A nanobody against a transcriptional repressor domain from Klenkia marina

The surface covered by the binder was largely helical, with some adjoining loop, and mixed small and hydrophobic side chains with a few charged ones. It belonged to the C-terminal domain of a transcriptional repressor from Klenkia marina, and the binder was a nanobody (VHH) of 118 residues. All structures and effects on binding described here were computed, and none was measured.

Target sequence: MEDVLLAVLRTEPGPRPLPPVTSLREFLVATLSRTARGTAEPGVRRAATELLAAAAGDERIDEAFGDALADVRAEGHRWIAQARERGELRDDVDADTLLDLVAGAAYYPLLWRGRALAEDRVAAVVDLLLDGAARR

Starting nanobody: QVQLVESGGGLVQPGGSLRLSCAASGFTLDKYFINWYRQVPGQGLEWVTSIFDPELTRYADSVKGRFTVSRDNPKSTVSLQMNSLKPEDTGVYYCMAFQLANFFEFHWGQGTQVTVSS

Backbone model:
Amino acid sequence: MEDVLLAVLRTEPGPRPLPPVTSLREFLVATLSRTARGTAEPGVRRAATELLAAAAGDERIDEAFGDALADVRAEGHRWIAQARERGELRDDVDADTLLDLVAGAAYYPLLWRGRALAEDRVAAVVDLLLDGAARR
Amino acid sequence: QVQLVESGGGLVQPGGSLRLSCAASGFTLDKYFINWYRQVPGQGLEWVTSIFDPELTRYADSVKGRFTVSRDNPKSTVSLQMNSLKPEDTGVYYCMAFQLANFFEFHWGQGTQVTVSS
Repeated sequence: MEDVLLAVLRTEPGPRPLPPVTSLREFLVATLSRTARGTAEPGVRRAATELLAAAAGDERIDEAFGDALADVRAEGHRWIAQARERGELRDDVDADTLLDLVAGAAYYPLLWRGRALAEDRVAAVVDLLLDGAARR
Repeated sequence: QVQLVESGGGLVQPGGSLRLSCAASGFTLDKYFINWYRQVPGQGLEWVTSIFDPELTRYADSVKGRFTVSRDNPKSTVSLQMNSLKPEDTGVYYCMAFQLANFFEFHWGQGTQVTVSS
């Protein structure tokens, strides 16, 4: 378990481990909750905008960022594949689109509106997306 | 355990120099973008500098030409060389390791005090 999903919060000494997850829903709620908490931290918006600006202007940074993003998304793809195998998702659900929508729930408020996604709204966001993706 | 620890702060006269260090344990810095922030008395948290790789650094206008950030990935450390220090550089300096690709994973250090005073 290479800690791609390691939850590390600024106010806690040492790591705060994610609880074991057994479903796509639990995975998305756990990871988006960690992201929402992180977007509330001072300085995170500036760090994110500096990273995006650097990546846009430098191919080496863009590639490094893309490589790291691919690692994180690979786990999301595995959970989506498992959910599809269990018959939980519509046949037409695009995994990259679903993962983009989940990430966007945190990134858009942070980058464009200067607001953290409230941690207590994470479950509702995930349920909204999964209700739309559920098999009929 | 994942930790960042700053060191090298202290009291220095105007025009002096300090070298801050930020050391990681429990993880490697090579996949992280490293940022320095400072908490200036009576003000909010201020971005100071970022380092993405040894050749790509960014600086706040207030420190350009005076501060130099560098990283040593084999030792999992980042250094901030601060020259020509001014009283307005006084504050608590924090390093922050940031990785967007891990769902906004970040690690803050505990801070090190820099005081520039006669």

Residues are numbered sequentially along each chain, without an antibody numbering scheme. Every substitution was in the binder, and each design was built on and compared with the best design so far.

1. F98Y added a hydroxyl to Phe98 in CDR3, whose ring lay against the target's Ala47, Ala48 and Leu51. According to the model, the substitution probably lowered affinity by a large amount. No reliable pose emerged, so the new contacts were unknown. This nonpolar patch may have offered the hydroxyl neither room nor a hydrogen-bonding partner.

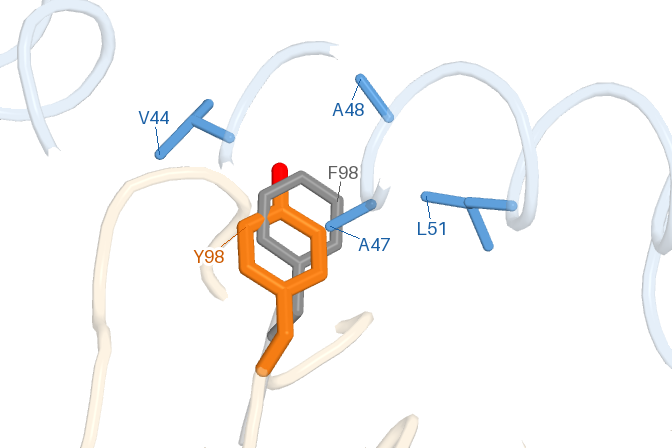
F98Y beside target Val44, Ala47, Ala48 and Leu51, with the old side chain in gray, the new one in orange and target residues in blue. The close-ups each come from a single predicted structure, whose polar contacts are dashed; the text counts only contacts that most of the models share.

2. F98R replaced the same ring, on the same alanines and leucine, with a long, positively charged side chain. Introduced into the starting design, it impaired predicted binding. Again the complex could not be placed with confidence. Burying a charge is costly, and the two results together suggested a site that preferred a wholly nonpolar residue.

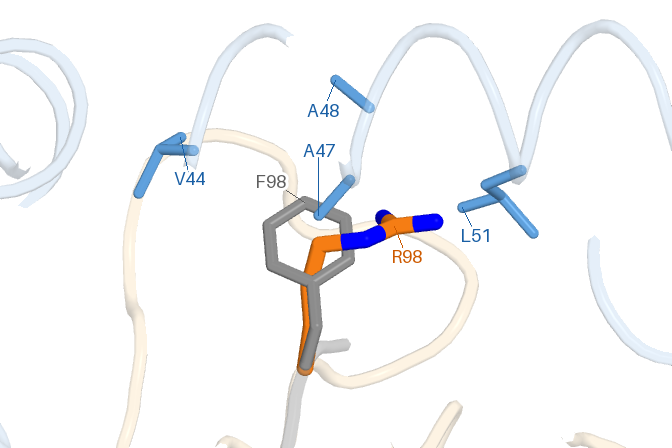
F98R, laid onto the earlier design's pose, with target Val44, Ala47, Ala48 and Leu51.

3. E55H altered Glu55 in CDR2, which formed a salt bridge with the target's Arg60. Predicted binding under this substitution was impaired, and the pose became uncertain. Losing the charge pair may have mattered in this starting design, or histidine may have been a poor neighbor for the arginine.

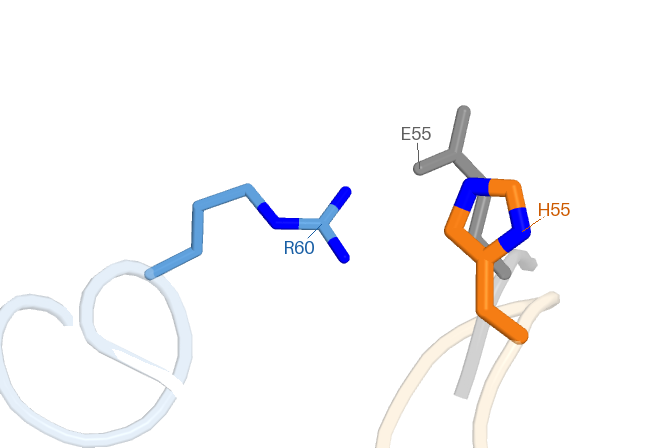
E55H and target Arg60.

4. N102I/F103P/F106Y changed three CDR3 residues. Asn102 had only grazed the target's Arg34 and Val72, Phe103 had rested on its Thr31 and Val72, and Phe106 on its Gly38, Glu41 and Val44. Modelled binding improved, and this became the best design so far. The pose shifted, with Ile102 meeting the target's Thr35, Ala103 and Tyr107, Pro103 its Thr31 and Arg34, and Tyr106 its Gly14, Pro15, Gly38 and Glu41. New hydrophobic contact and a stiffer loop were plausible causes, but no single substitution could be credited.

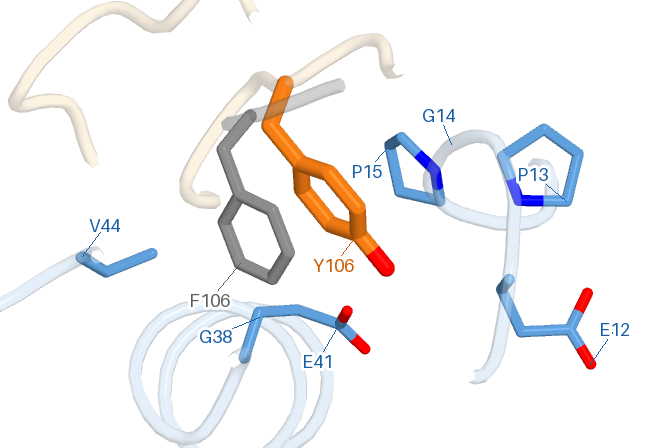
F106Y with target Gly14, Pro15, Gly38, Glu41 and Val44.

5. Q99F put an aromatic ring in place of Gln99 in CDR3, which made only slight contact with the target's Ala68 and Tyr107. This variant was expected to bind far more weakly than the best design so far. Phe99 reached the target's Phe65, Ala68, Leu69 and Val72, but the binder lost the hydrogen bond from Tyr37 to target Gly43, the contact of Leu45 with target Pro42, and the salt bridge from Glu105 to target Arg34. In this background, the ring seemed to fit only at the expense of contacts elsewhere.

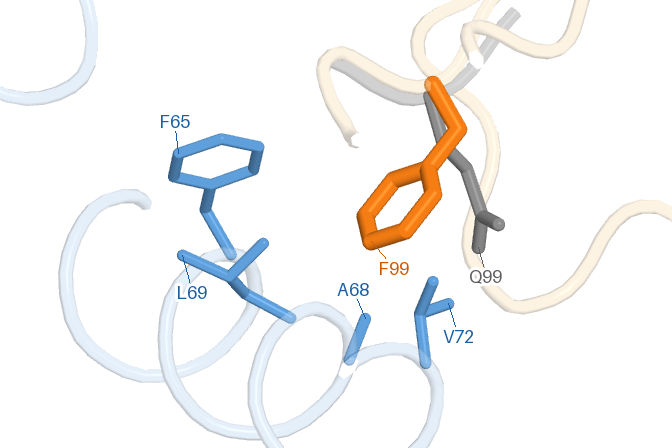
Q99F with target Phe65, Ala68, Leu69 and Val72.

6. F104L shrank Phe104 in CDR3, which touched the target's Thr35, Gly38, Thr39, Val44 and Tyr107 and made a backbone hydrogen bond to Thr35. The substitution was predicted to favor complex formation and was carried forward. Leu104 kept all of these except the Thr39 contact. Binder Phe98 gained target Val44 and Leu51, and binder Phe33 gained target Glu50, suggesting that the smaller side chain let its neighbors settle closer.

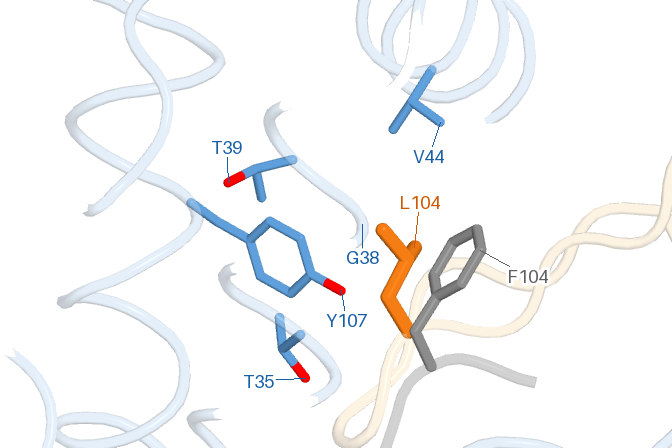
F104L with target Thr35, Gly38, Thr39, Val44 and Tyr107.

7. P103G removed the proline ring that sat against the target's Thr31 and Arg34. In the model, this probably lowered affinity. Gly103 made backbone hydrogen bonds to the target's Arg34 and Thr35, and binder Ile102 reached target Leu99. These gains apparently did not repay the loss of proline's packing and rigidity, since a flexible loop costs more to order on binding.

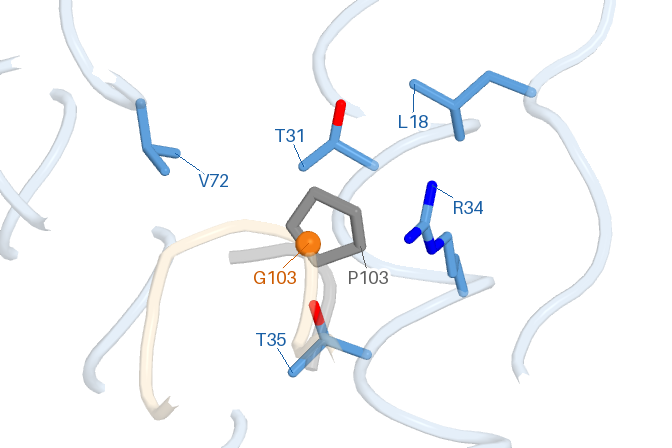
P103G with target Thr31, Arg34 and Thr35.

8. F33Y added a hydroxyl to Phe33 in CDR1, which contacted the target's Glu50 and Leu51. Placed in the best design so far, it impaired computed binding. Tyr33 kept Leu51 and hydrogen-bonded to the backbone of target Phe65, but left Glu50. Among other shifts, binder Phe98 lost target Val44 and binder Trp108 lost its hydrogen bond to target Glu41. Satisfying the hydroxyl may have pulled the interface out of register.

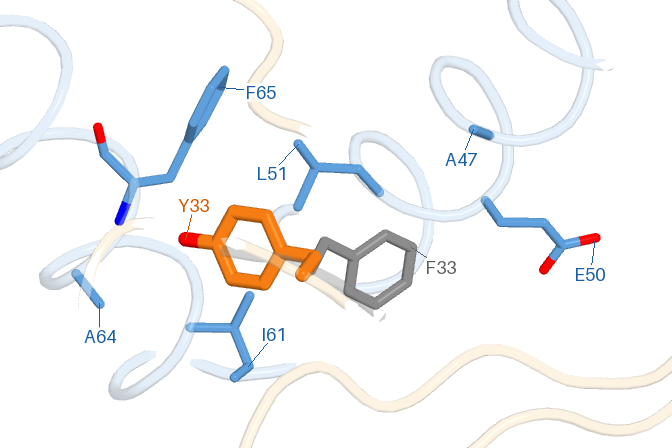
F33Y with target Glu50, Leu51 and Phe65.

9. L100V shortened Leu100 in CDR3, which nestled among the target's Ala48, Leu52, Phe65 and Tyr107. Binding was predicted to suffer. Val100 retained most of these neighbors and touched target Leu51, but no longer reached Leu52. New framework contacts with the target's Leu5 and Leu9 did not compensate, so valine was probably too short for this hydrophobic pocket.

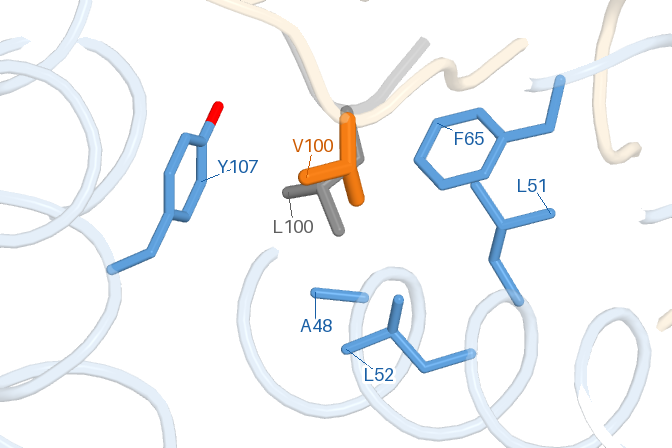
L100V with target Ala48, Leu51, Leu52, Phe65 and Tyr107.

10. F52M exchanged Phe52 in CDR2, which lay on the target's Ile61 and Ala64, for a flexible hydrophobic chain. Modelled binding held about level, and phenylalanine was retained. Met52 kept both contacts and added the target's Leu51 and Phe65. Binder Pro54 gained target Arg60 and Ile61, while binder Glu55 lost its salt bridge to Arg60. The site appeared not to require an aromatic ring.

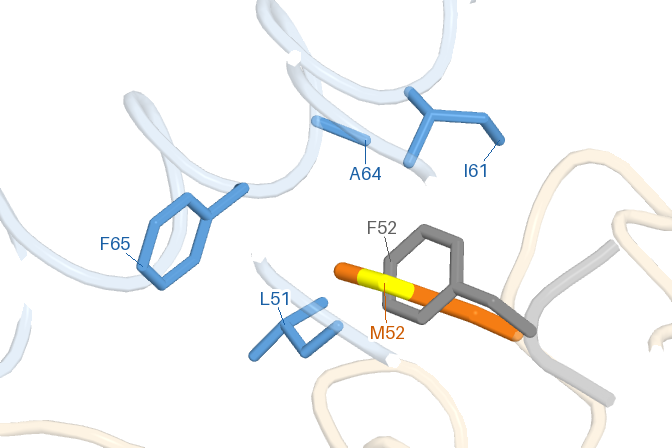
F52M with target Leu51, Ile61, Ala64 and Phe65.

11. Q99F was made again, now alongside Leu104, at a point when Gln99 only brushed the target's Ala68 and Val72. The variant was expected to bind more strongly, and it became the best design so far. Phe99 covered the target's Phe65, Ala68 and Val72, binder Leu100 gained target Leu51, and binder Trp108 gained target Leu9. Only the contact of binder Leu56 with target Ala54 was lost. Since F104L alone separated this design from design 5, the smaller residue at 104 probably let the loop accommodate the new ring.

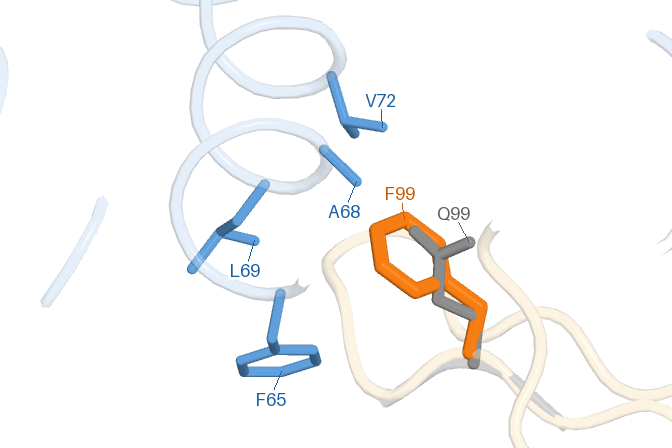
Q99F with target Phe65, Ala68, Leu69 and Val72.

12. E105D shortened Glu105 in CDR3, which by then had no persistent contact with the target. In the prediction, the substitution disfavored complex formation. Asp105 scarcely reached target Pro15, while binder Phe98 lost target Leu51 and binder Tyr106 lost target Val44. Its own contacts did not explain the result, which may have reflected a change in loop shape.

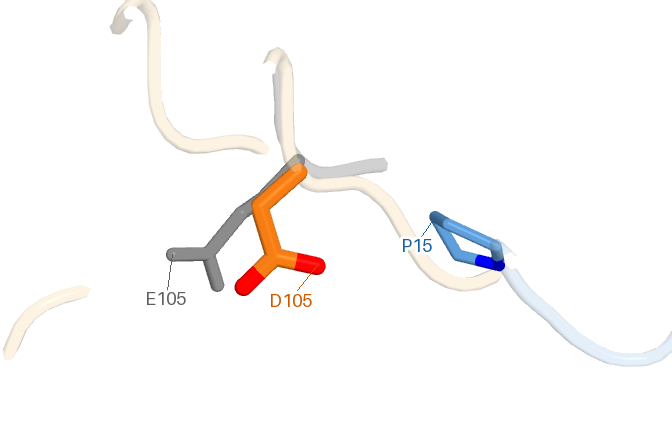
E105D and target Pro15.

13. L100V was repeated with Phe99 present, where Leu100 touched the target's Ala48, Leu51, Leu52, Phe65 and Tyr107. The model again indicated that affinity probably fell. Val100 lost both Ala48 and Leu52, and binder Tyr106 lost target Val44. The agreement between two backgrounds supported the inference that the pocket needed leucine's reach.

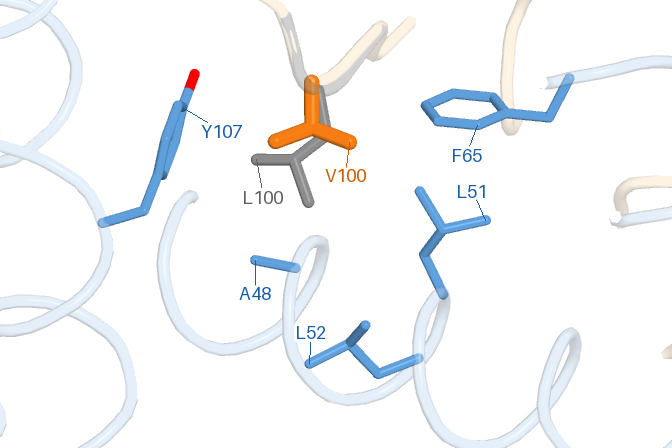
L100V with target Ala48, Leu51, Leu52, Phe65 and Tyr107.

14. D53S/L100V/I102L combined a CDR2 substitution with two in CDR3. Asp53 had formed a salt bridge with target Arg60, Leu100 had filled the pocket just described, and Ile102 had touched the target's Thr35, Ala103 and Tyr107. Together the changes impaired predicted binding. Ser53 made no lasting contact, Val100 kept only target Leu51 and Tyr107, and Leu102 moved to the target's Thr31, Leu32, Val102 and Ala103. L100V had been unfavorable alone and could account for the decline, leaving the effects of the other two unresolved.

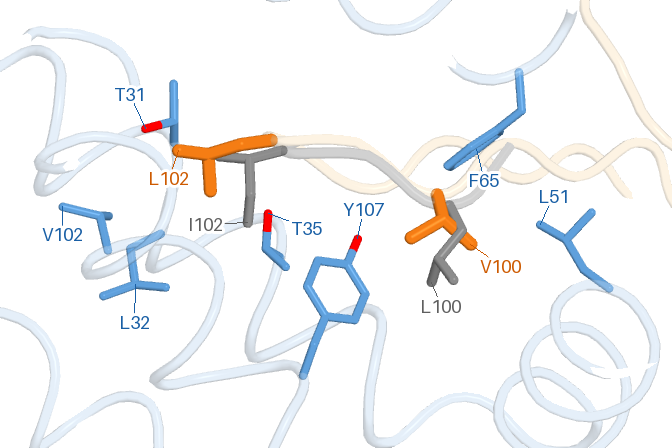
I102L and L100V with target Thr31, Leu32, Leu51, Phe65, Val102 and Tyr107.

15. E55G removed the side chain of Glu55, now only in glancing contact with target Arg60. Computed binding was essentially preserved, and the best design so far stayed the same. Gly55 had no steady partner, and a few contacts elsewhere lapsed, including that of binder Leu56 with target Asp58. The glutamate evidently contributed little here, so the result of design 3 may have depended on histidine itself or on the earlier pose.

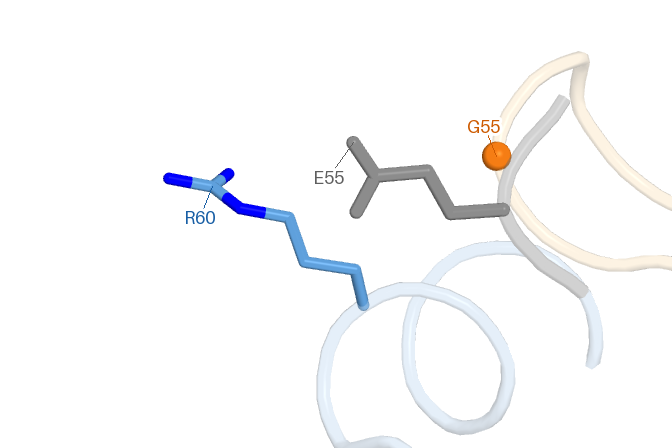
E55G and target Arg60.

16. S50T added a methyl group to Ser50 in CDR2, which lay just within reach of the target's Glu50. Modelled binding worsened sharply. Thr50 made the same faint contact, but binder Phe33 lost target Glu50 and binder Trp108 lost its hydrogen bond to target Glu41. The branched side chain may have crowded its neighbors, although the contacts did not explain so large an effect.

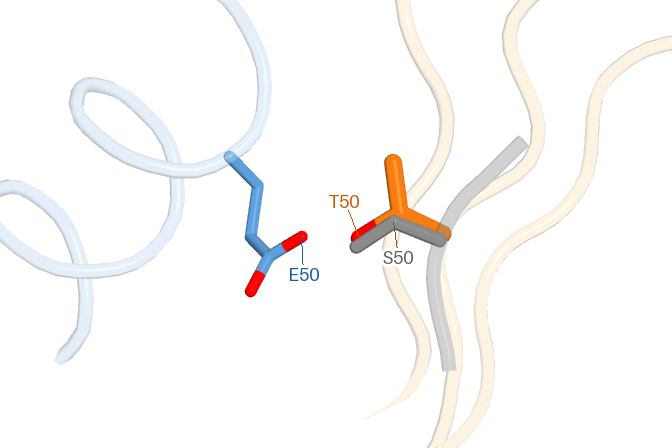
S50T and target Glu50.

17. N35M/F98E/L100H changed Asn35 in CDR1, which grazed target Ala47, together with Phe98, on the target's Val44, Ala47, Ala48 and Leu51, and Leu100, in the adjoining pocket. The variant was expected to bind far more weakly than the best design so far. It gave no dependable pose. Placing charged and polar groups on nonpolar surface was a likely cause, consistent with the earlier results at 98, but the three effects could not be separated.

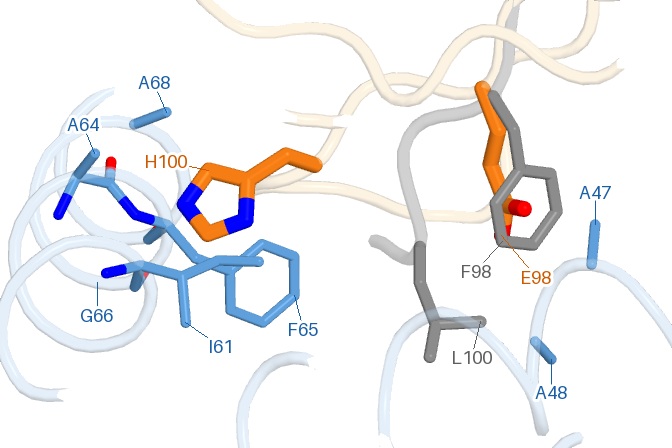
L100H and F98E, laid onto the earlier design's pose, with target Ala47, Ala48, Ile61, Ala64 and Phe65.

18. E55G/L56A/I102L trimmed two CDR2 residues and changed the branching at position 102. Glu55 had skimmed target Arg60, Leu56 had touched target Asp58 and Ile61, and Ile102 had touched target Thr35, Ala103 and Tyr107. The combination was predicted to favor complex formation and was kept. Gly55 made no steady contact, Ala56 retained Ile61, and Leu102 lay among the target's Thr31, Leu32, Val102 and Ala103. Binder Phe52 also gained target Leu51 and Phe65. Because E55G alone had been neutral, the gain probably involved L56A or I102L, but neither was tested singly.

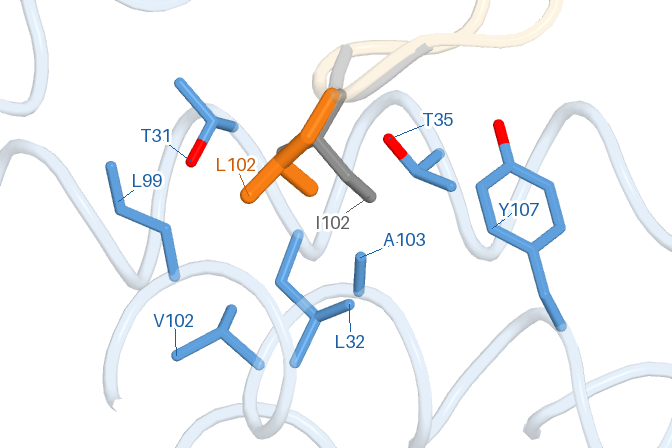
I102L with target Thr31, Leu32, Thr35, Val102, Ala103 and Tyr107.

Design 18 was the best overall, with a confidently modelled interface and predicted binding far better than at the start. It differed from the starting nanobody by E55G/L56A/Q99F/N102L/F103P/F104L/F106Y.

Final nanobody: QVQLVESGGGLVQPGGSLRLSCAASGFTLDKYFINWYRQVPGQGLEWVTSIFDPGATRYADSVKGRFTVSRDNPKSTVSLQMNSLKPEDTGVYYCMAFFLALPLEYHWGQGTQVTVSS

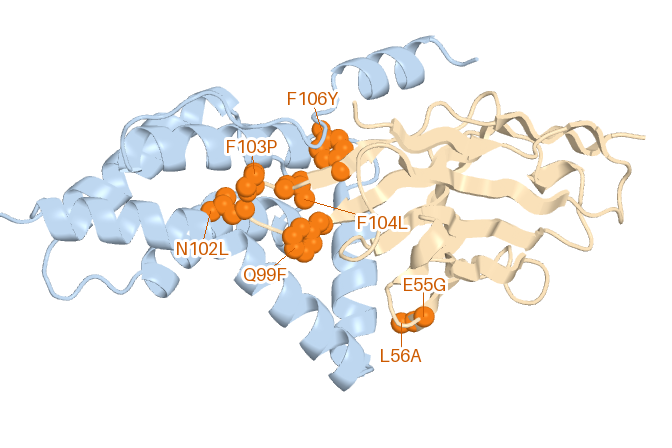
The final complex, with the target in pale blue, the binder in pale orange and the side chains that differ from the start as orange spheres.

For this target, the predictions favored a largely hydrophobic CDR3 with closely matched side-chain sizes. They favored phenylalanine at binder position 98, over the target's Val44, Ala47 and Ala48, and leucine at 100, long enough to reach target Leu52. Leucine was preferred at 104, beside target Thr35, and only with it was phenylalanine favorable at 99, against target Phe65, Ala68 and Val72. Proline was preferred to glycine at 103. Leu102 and Tyr106 extended the interface, though their separate contributions were unknown.

Outside CDR3, the predictions favored phenylalanine at 33 and serine at 50, accepted phenylalanine or methionine at 52, and tolerated small residues at 55 and 56. In the framework, Tyr37 and Trp108 supplied hydrogen bonds to the target, and Leu45 and Trp47 added packing. The models argued against polar or charged groups at 98, a hydroxyl at 33, threonine at 50, histidine at 55 in the starting design, and shorter side chains at 100 or 105. A new hydrogen bond was no guarantee of better predicted binding when the surrounding packing suffered.